# Exploring a minibinder interface with an ArsR family regulator

The target is a DNA-binding transcriptional regulator of the ArsR family, from Actinomycetes: MTATDPRLRAMAHPVRLRMLSLMWSAPLSAAELARELDISHALASQHLRKLDTAGFVELVEVRAHRGGRERRYRTVRGTPLSDEQVGTPLVAESLAHNLRERAARRTRATAGVTTDAELWVAPEVWDDVRQRLAALMADLHDAAQVPHAPGTVRVGTTLMAFLLDEPTPAQSSRA

The starting design is a 79-residue minibinder: MSEIEKILKNILEGGDAEIEISPKLYIIVMVGKDEKKKKEAAKKIKKILEKAEKMSDEEVKKEFKKLQKEGLLNVFIDN

The two are predicted to dock like this:
Amino acid sequence: MTATDPRLRAMAHPVRLRMLSLMWSAPLSAAELARELDISHALASQHLRKLDTAGFVELVEVRAHRGGRERRYRTVRGTPLSDEQVGTPLVAESLAHNLRERAARRTRATAGVTTDAELWVAPEVWDDVRQRLAALMADLHDAAQVPHAPGTVRVGTTLMAFLLDEPTPAQSSRA
Amino acid sequence: MSEIEKILKNILEGGDAEIEISPKLYIIVMVGKDEKKKKEAAKKIKKILEKAEKMSDEEVKKEFKKLQKEGLLNVFIDN
Repeated sequence: MTATDPRLRAMAHPVRLRMLSLMWSAPLSAAELARELDISHALASQHLRKLDTAGFVELVEVRAHRGGRERRYRTVRGTPLSDEQVGTPLVAESLAHNLRERAARRTRATAGVTTDAELWVAPEVWDDVRQRLAALMADLHDAAQVPHAPGTVRVGTTLMAFLLDEPTPAQSSRA
Repeated sequence: MSEIEKILKNILEGGDAEIEISPKLYIIVMVGKDEKKKKEAAKKIKKILEKAEKMSDEEVKKEFKKLQKEGLLNVFIDN
């Protein structure tokens, strides 16, 4: 077994995935991330350093103010990892955790999308659907405004869709 | 500071730690903000890590899963 790509381990953490999402539409500092995520500044700085070292965020602004400097980072457009590379159990578990946490904060009695499926479709149907899902999520990301911008709603999305392995027939003696 | 001491410090201060047990086994623990749970987690994780070189990766995974089952923390495993 080969070791997991260190860049994958840098992103595959529930908190770091949330940080990447928060820094998507606007640059944020470690202090701002700490407040938004309700974690310590030290922990936010540690996570941010790991993301920066792995190339997932970039420094875009240094603000001078009384008593110091504030570094603000944004999530890099164009991930350094392919979809195939991010389809690991650790990423899946991290996303499952974030889904549970987001679902607990769902606004009641509002429209949303909920689906759970295991389906058999033609390969070309799957290729088309996969590409359309990716395009929809890109549109949502492109439309995102700075956190808490007036007139916006806070949307939580978590998506994974992928092919499943078929069980080997010899292993299913009673199926 | 030793690797174990860094892990325990992260748990006690931030409630979050990442632990490379072996090239094949990587574990994230998240305890949250509860100071009592952080202290308990640090104690129990210290005991696991002190024995880890004598344990298989599977045995280590079992120990961390026990802590999750007790409601002490969340565990995320890469293997």

The site is largely helical. Binder strands lie across the target's Arg9, His13 and Pro14 and reach its Leu90, Glu93 and His97. Along another edge, the target presents Arg16, Leu43 and Lys50.

All structures here are computer models, and every effect on binding is predicted from them rather than measured. Each candidate makes replacements in the reference, the best binder so far, and is compared with it.

## 1. Gly14→Val

Replacing Gly14 with Val in the binder's first helix raises predicted affinity. Glycine only grazes the target's Leu43, while valine rests against both Leu43 and Ala42, plausibly burying more nonpolar surface. The binder's Asn10 gains a hydrogen bond to the target's Gln46, though its Asp16 loses one to His47. This becomes the reference.

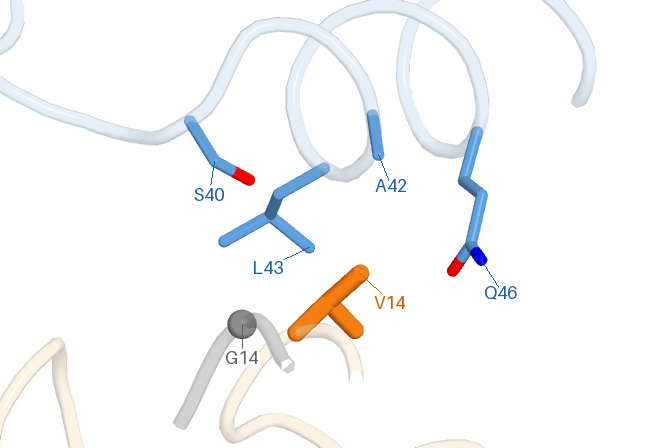
Gly14→Val beside the target's Ala42, Leu43 and Gln46, with the old side chain gray, the new one orange and target residues blue. Each close-up shows one of several predicted models, with close polar atoms joined by dashes; only those that persist from model to model count as bonds in the text.

## 2. Asp78→Val

Asp78→Val, in the third strand, ranks worse. Valine still touches the target's Leu90, but the binder's Tyr26 and Ile28 lose that residue, and Ile77 loses its backbone hydrogen bond to the target's Glu93. The strands appear less well seated, and Asp78 stays.

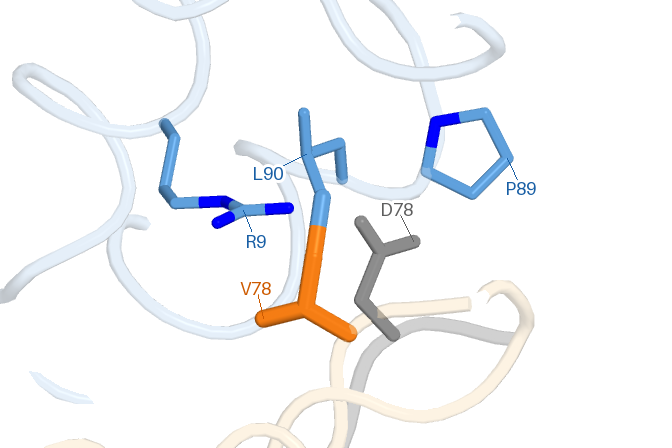
Asp78→Val near the target's Arg9, Pro89 and Leu90.

## 3. Val14→Ile

Val14→Ile is expected to hurt. Isoleucine meets the same target residues, Ala42 and Leu43, but the binder's Asn10 no longer bonds to Gln46. The extra carbon may nudge the helix out of position, so valine is kept.

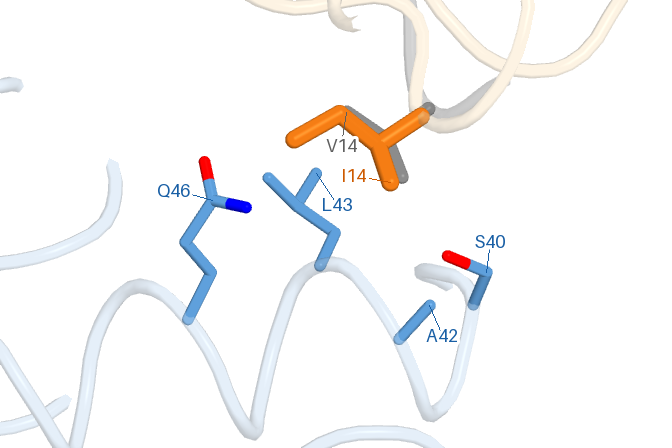
Val14→Ile with the target's Ala42, Leu43 and Gln46.

## 4. Asn79→Ser

With Asn79→Ser, the ranking is essentially unchanged. Neither side chain at the binder's C-terminus engages the target consistently, and the reference keeps asparagine.

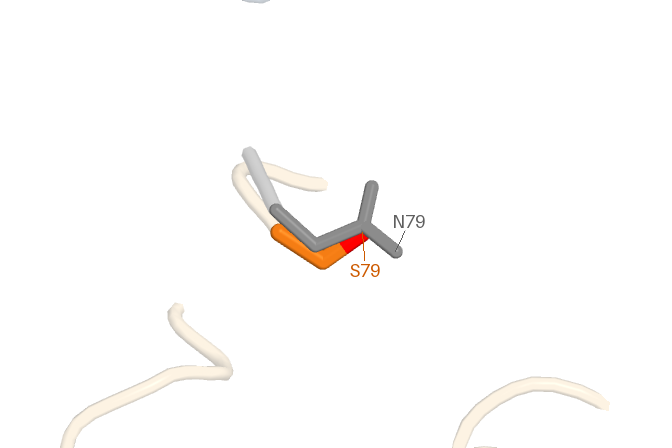
Asn79→Ser, with no target residue near enough to draw.

## 5. Phe76→Lys

Predicted affinity is far lower for Phe76→Lys. The third-strand phenylalanine lies against the target's Pro14, Glu93 and His97; with lysine, the binder cannot be placed reliably. Burying a charge here is probably costly, even with a glutamate nearby. Phe76 remains.

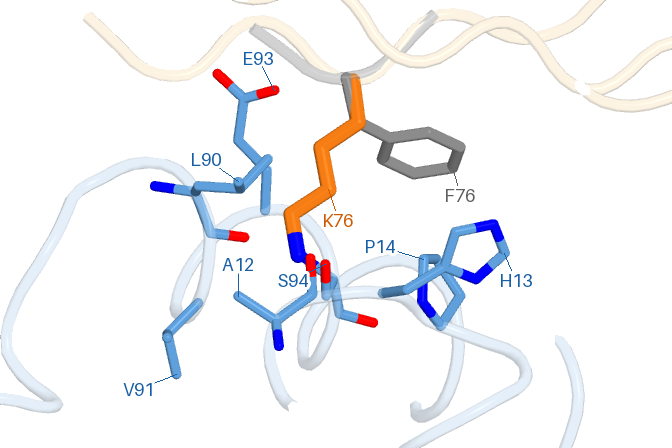
Phe76→Lys laid onto the earlier design's pose, near the target's Pro14, Leu90 and Glu93.

## 6. Tyr26→Gln

Tyr26→Gln, in the second strand, ranks far worse and is dropped. Tyrosine spans the target's Arg9 and Leu90, whereas glutamine merely brushes Arg9. A broad ring likely covers these side chains better than a flexible amide can.

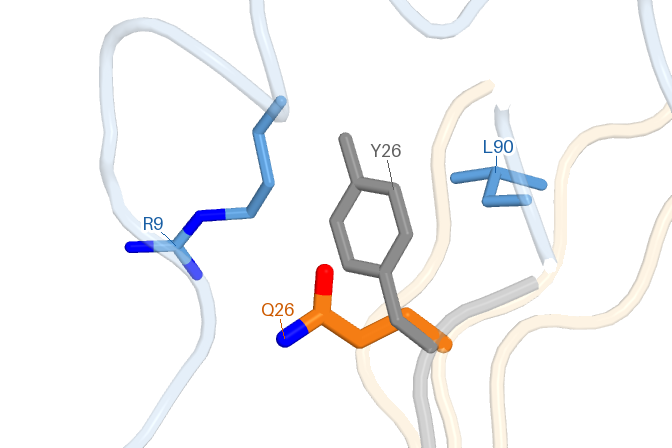
Tyr26→Gln with the target's Arg9 and Leu90.

## 7. Asn10→Asp, Val14→Gly and Lys37→Ile

Together, Asn10→Asp, Val14→Gly and Lys37→Ile lower predicted affinity, and none is kept. The binder's Asp10 preserves the bond to the target's Gln46, and its position 37 has no lasting contact either way. Glycine gives up the target's Ala42 and only skims Ser40 and Leu43. Given candidate 1, losing valine probably contributes.

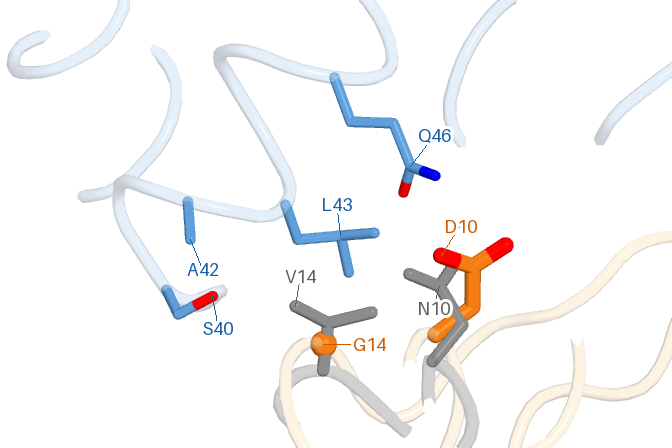
Val14→Gly and Asn10→Asp beside the target's Ser40, Ala42, Leu43 and Gln46.

## 8. Phe76→His

Phe76→His ranks far below the reference and is set aside. The model finds no dependable binding arrangement. Histidine is aromatic but smaller and more polar, so it may be a poor substitute against the target's Pro14, Glu93 and His97.

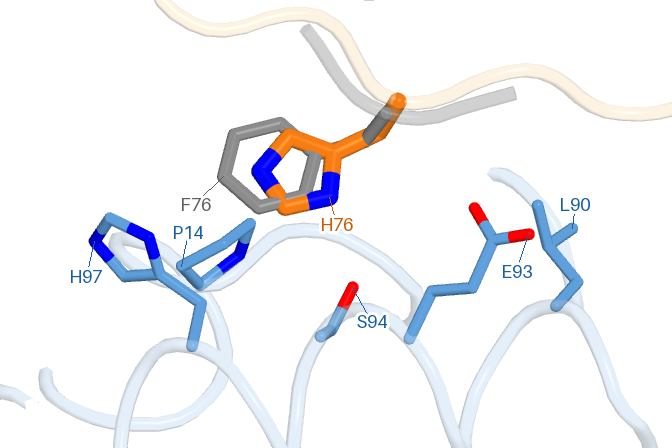
Phe76→His among the target's Pro14, Glu93 and His97.

## 9. Phe76→Tyr

Phe76→Tyr is expected to hurt binding. Tyrosine retains the contacts with the target's Pro14, Glu93 and His97 and even hydrogen-bonds to His97. The contacts do not explain the decline, though the hydroxyl may cost more to bury than its bond repays. The reference is unchanged.

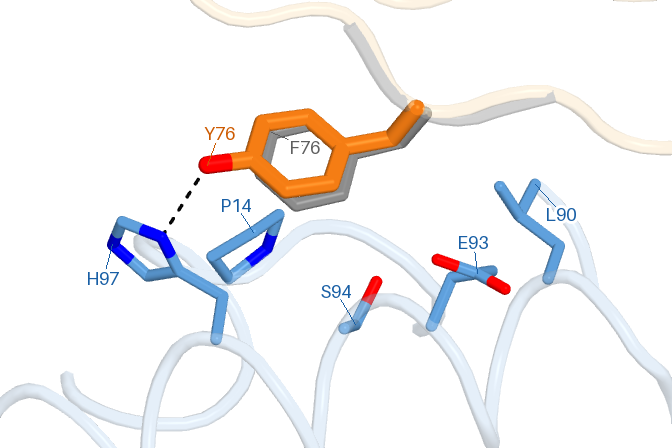
Phe76→Tyr near the target's Pro14, Glu93 and His97.

## 10. Asn10→His, Val14→Ile and Ile28→Leu

Combining Asn10→His, Val14→Ile and Ile28→Leu gives a far worse rank. In the reference, these positions meet the target's Gln46, its Ala42 and Leu43, and its His13 and Leu90, respectively. The candidate has no trustworthy pose and is discarded. Ile14 was unfavorable alone, but the other replacements may add to the damage.

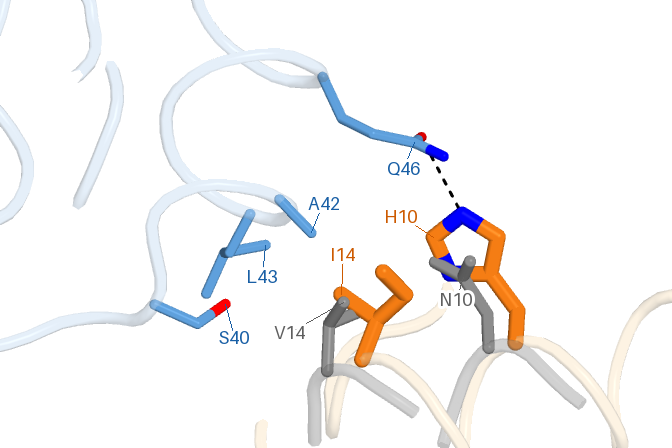
Val14→Ile and Asn10→His by the target's Ala42, Leu43 and Gln46.

## 11. Phe76→Ile

Predicted affinity is higher with Phe76→Ile. Isoleucine keeps the target's Pro14, Glu93 and His97 and adds Ser94, while the binder's Met30 and Asn74 now reach His97. A compact, nonpolar side chain suited to strands may let this region settle closer. That seems to outweigh the binder's Ile28 leaving Leu90 and its Ile77 losing the bond to Glu93. Ile76 joins the reference.

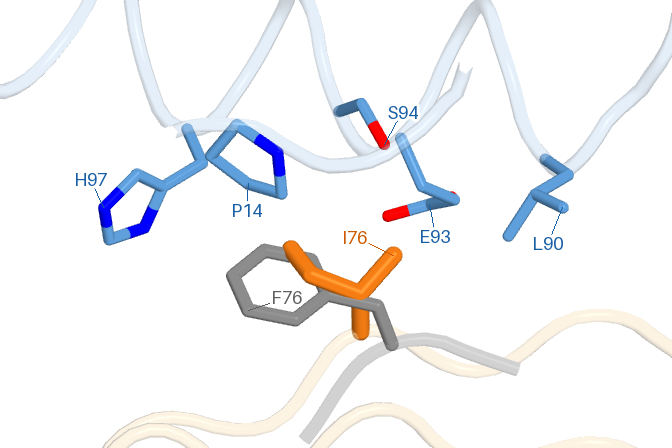
Phe76→Ile with the target's Pro14, Glu93, Ser94 and His97.

## 12. Glu18→Trp, Lys33→His and Ile76→Leu

The candidate with Glu18→Trp, Lys33→His and Ile76→Leu ranks far worse, and its placement is uncertain. It removes the glutamate that pairs with the target's Arg16 and Lys50, removes the lysine that pairs with Asp38, and reshapes the side chain against Pro14. Any of these could be responsible, and none carries forward.

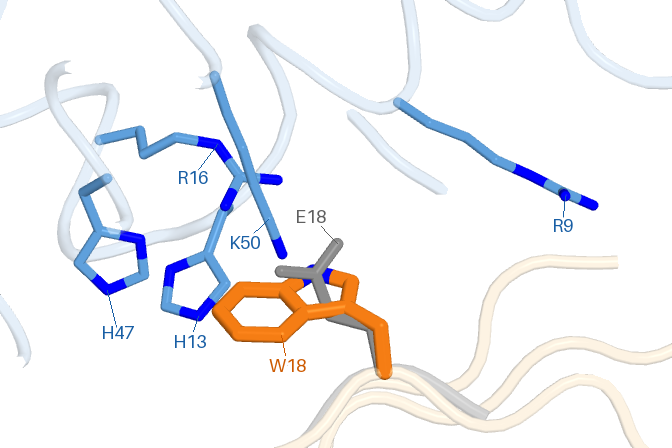
Glu18→Trp laid onto the earlier design's pose, near the target's His13, Arg16 and Lys50.

## 13. Tyr26→Phe, Ile28→Leu and Lys39→Glu

Tyr26→Phe, Ile28→Leu and Lys39→Glu are jointly expected to hurt a great deal. Yet the binder's Phe26 keeps the target's Arg9 and Leu90, its Leu28 adds Leu90 to His13, and its position 39 makes no stable contact. The visible loss is between the binder's Glu18 and the target's His13, which only partly accounts for so large a drop. The reference stands.

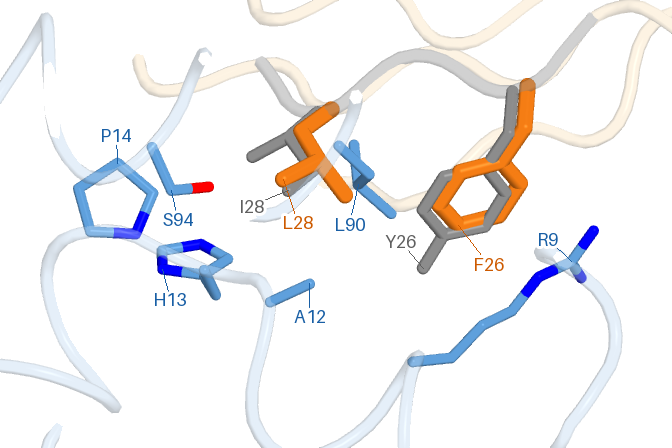
Ile28→Leu and Tyr26→Phe near the target's Arg9, His13 and Leu90.

## 14. Asp16→Glu, Glu18→Ala and Lys33→Glu

Predicted affinity falls sharply with Asp16→Glu, Glu18→Ala and Lys33→Glu. The binder's Glu16 gains a hydrogen bond to the target's His47, but Ala18 abandons His13, Arg16 and Lys50. The binder's Glu33 trades the salt bridge with Asp38 for a bond to the target's Ser40 backbone. Lost charge pairing is a plausible cause, though no replacement is isolated. All are dropped.

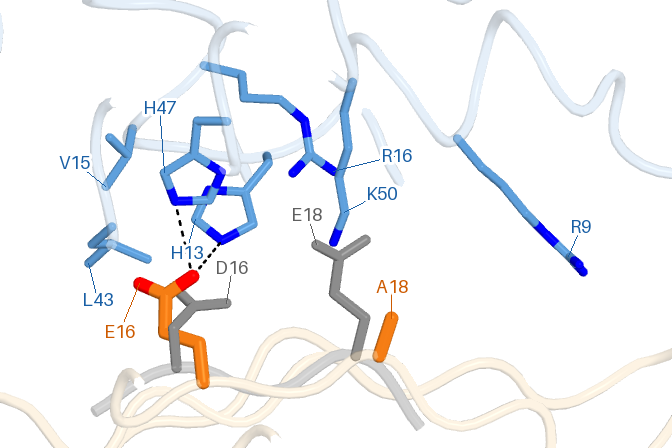
Asp16→Glu and Glu18→Ala with the target's His13, Arg16, His47 and Lys50.

## 15. Asp78→Met

Asp78→Met ranks worse. Methionine touches the target's Leu90 and Glu93 but gives up the hydrogen bond to Thr4. The binder's Glu20 also loses its salt bridge to Arg9, and its Tyr26 loses Leu90. As with valine, a nonpolar side chain seems to unsettle neighboring contacts, so aspartate is retained.

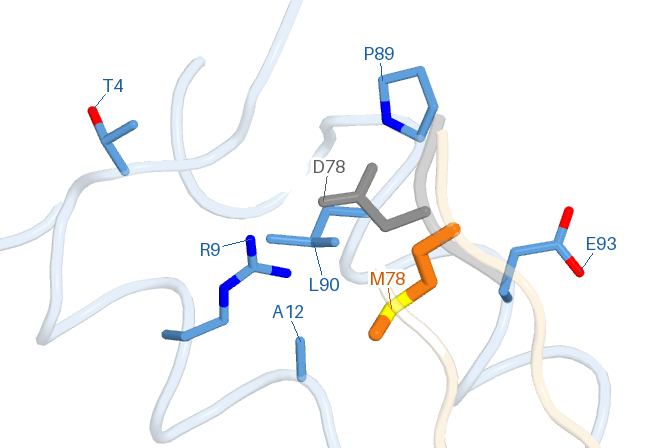
Asp78→Met among the target's Thr4, Arg9, Leu90 and Glu93.

## 16. Lys24→Arg, Glu40→Lys and Val60→Ile

Lys24→Arg, Glu40→Lys and Val60→Ile together are expected to help. In a binder loop where lysine had no lasting partner, Arg24 lies against the target's Met1 and hydrogen-bonds to its backbone. The binder's Pro23 backbone and Asp78 both engage the target's Arg9, although Tyr26 slips off Leu90. The other two replacements sit in binder helices without consistent target contact, but could act indirectly, so the credit cannot be divided. All three enter the reference.

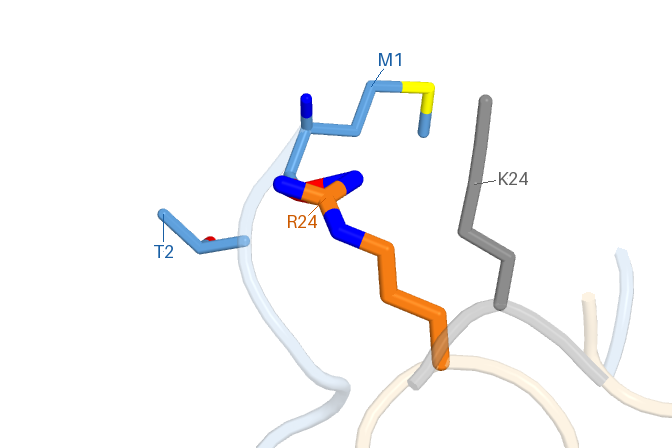
Lys24→Arg beside the target's Met1 and Thr2.

## 17. Asn10→Leu, Arg24→Ile and Ile76→Tyr

Asn10→Leu, Arg24→Ile and Ile76→Tyr make a candidate that ranks far worse and has no reliable modelled fit. Leucine and isoleucine side chains cannot reproduce the hydrogen bonds to the target's Gln46 and Met1, and tyrosine at 76 was already unfavorable in candidate 9. The effects cannot be separated, and the reference is kept.

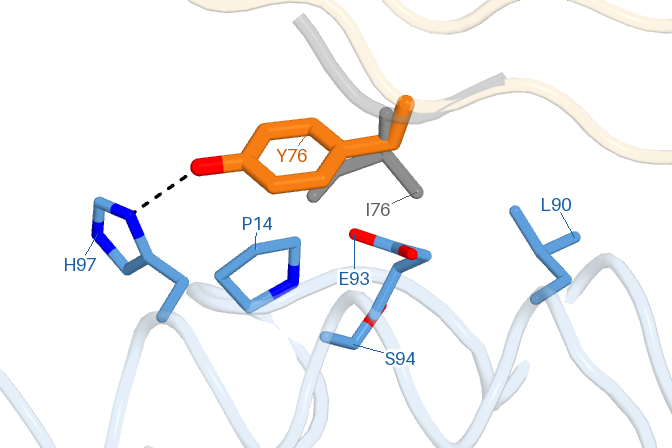
Ile76→Tyr near the target's Pro14, Glu93 and His97.

## 18. Glu18→Asp

Glu18→Asp, in the first strand, has far lower predicted affinity and is not adopted. Aspartate still forms salt bridges with the target's Arg16 and Lys50 but no longer rests against His13, and the binder's Asn74 loses His97. Charge alone appears insufficient: glutamate's extra methylene may supply both reach and contact surface.

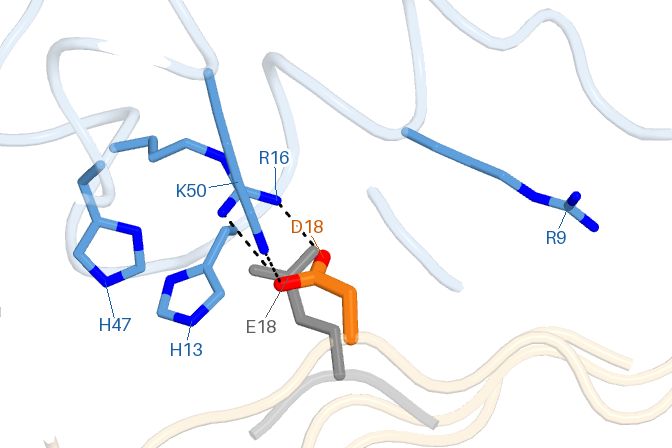
Glu18→Asp with the target's His13, Arg16 and Lys50.

## What this target wants

The best design overall is candidate 16: MSEIEKILKNILEVGDAEIEISPRLYIIVMVGKDEKKKKKAAKKIKKILEKAEKMSDEEIKKEFKKLQKEGLLNVIIDN

It carries Gly14→Val, Lys24→Arg, Glu40→Lys, Val60→Ile and Phe76→Ile. It ranks far better than the starting design, and its interface is predicted with confidence.

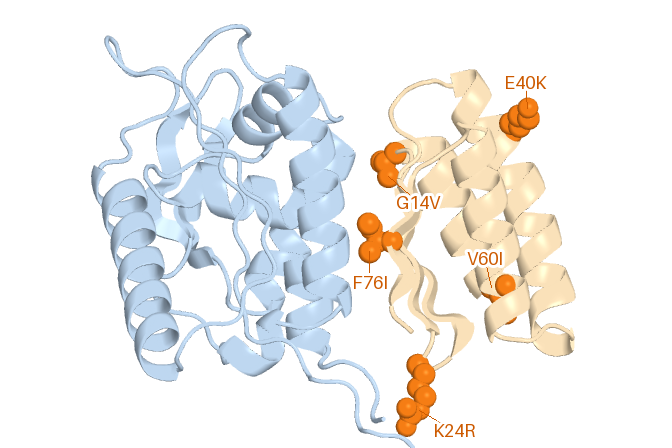
The final complex, with the target pale blue, the binder pale orange and side chains that differ from the start as orange spheres.

The predictions favor closely fitted nonpolar side chains in two places: the binder's Val14 against the target's Ala42 and Leu43, and its Ile76 against Pro14 and Glu93. Between them, they favor the binder's full-length Glu18, which touches the target's His13 while pairing with Arg16 and Lys50. Near the target's Arg9, they favor the binder's aromatic Tyr26 and acidic Asp78.

Other binder residues support the modelled interface but were not tested singly. Asn10 bonds to the target's Gln46, Asp16 to His13 and Arg24 to Met1. Glu20 pairs with the target's Arg9 and Lys33 with Asp38, while Ile28 and Met30 cover His13.

In the binder, the predictions argue against glycine or isoleucine at 14, a shortened acid at 18, glutamine at 26, polar or charged groups at 76, and nonpolar replacements at 78. Even a single carbon can matter here, and an added hydrogen bond does not guarantee higher predicted affinity.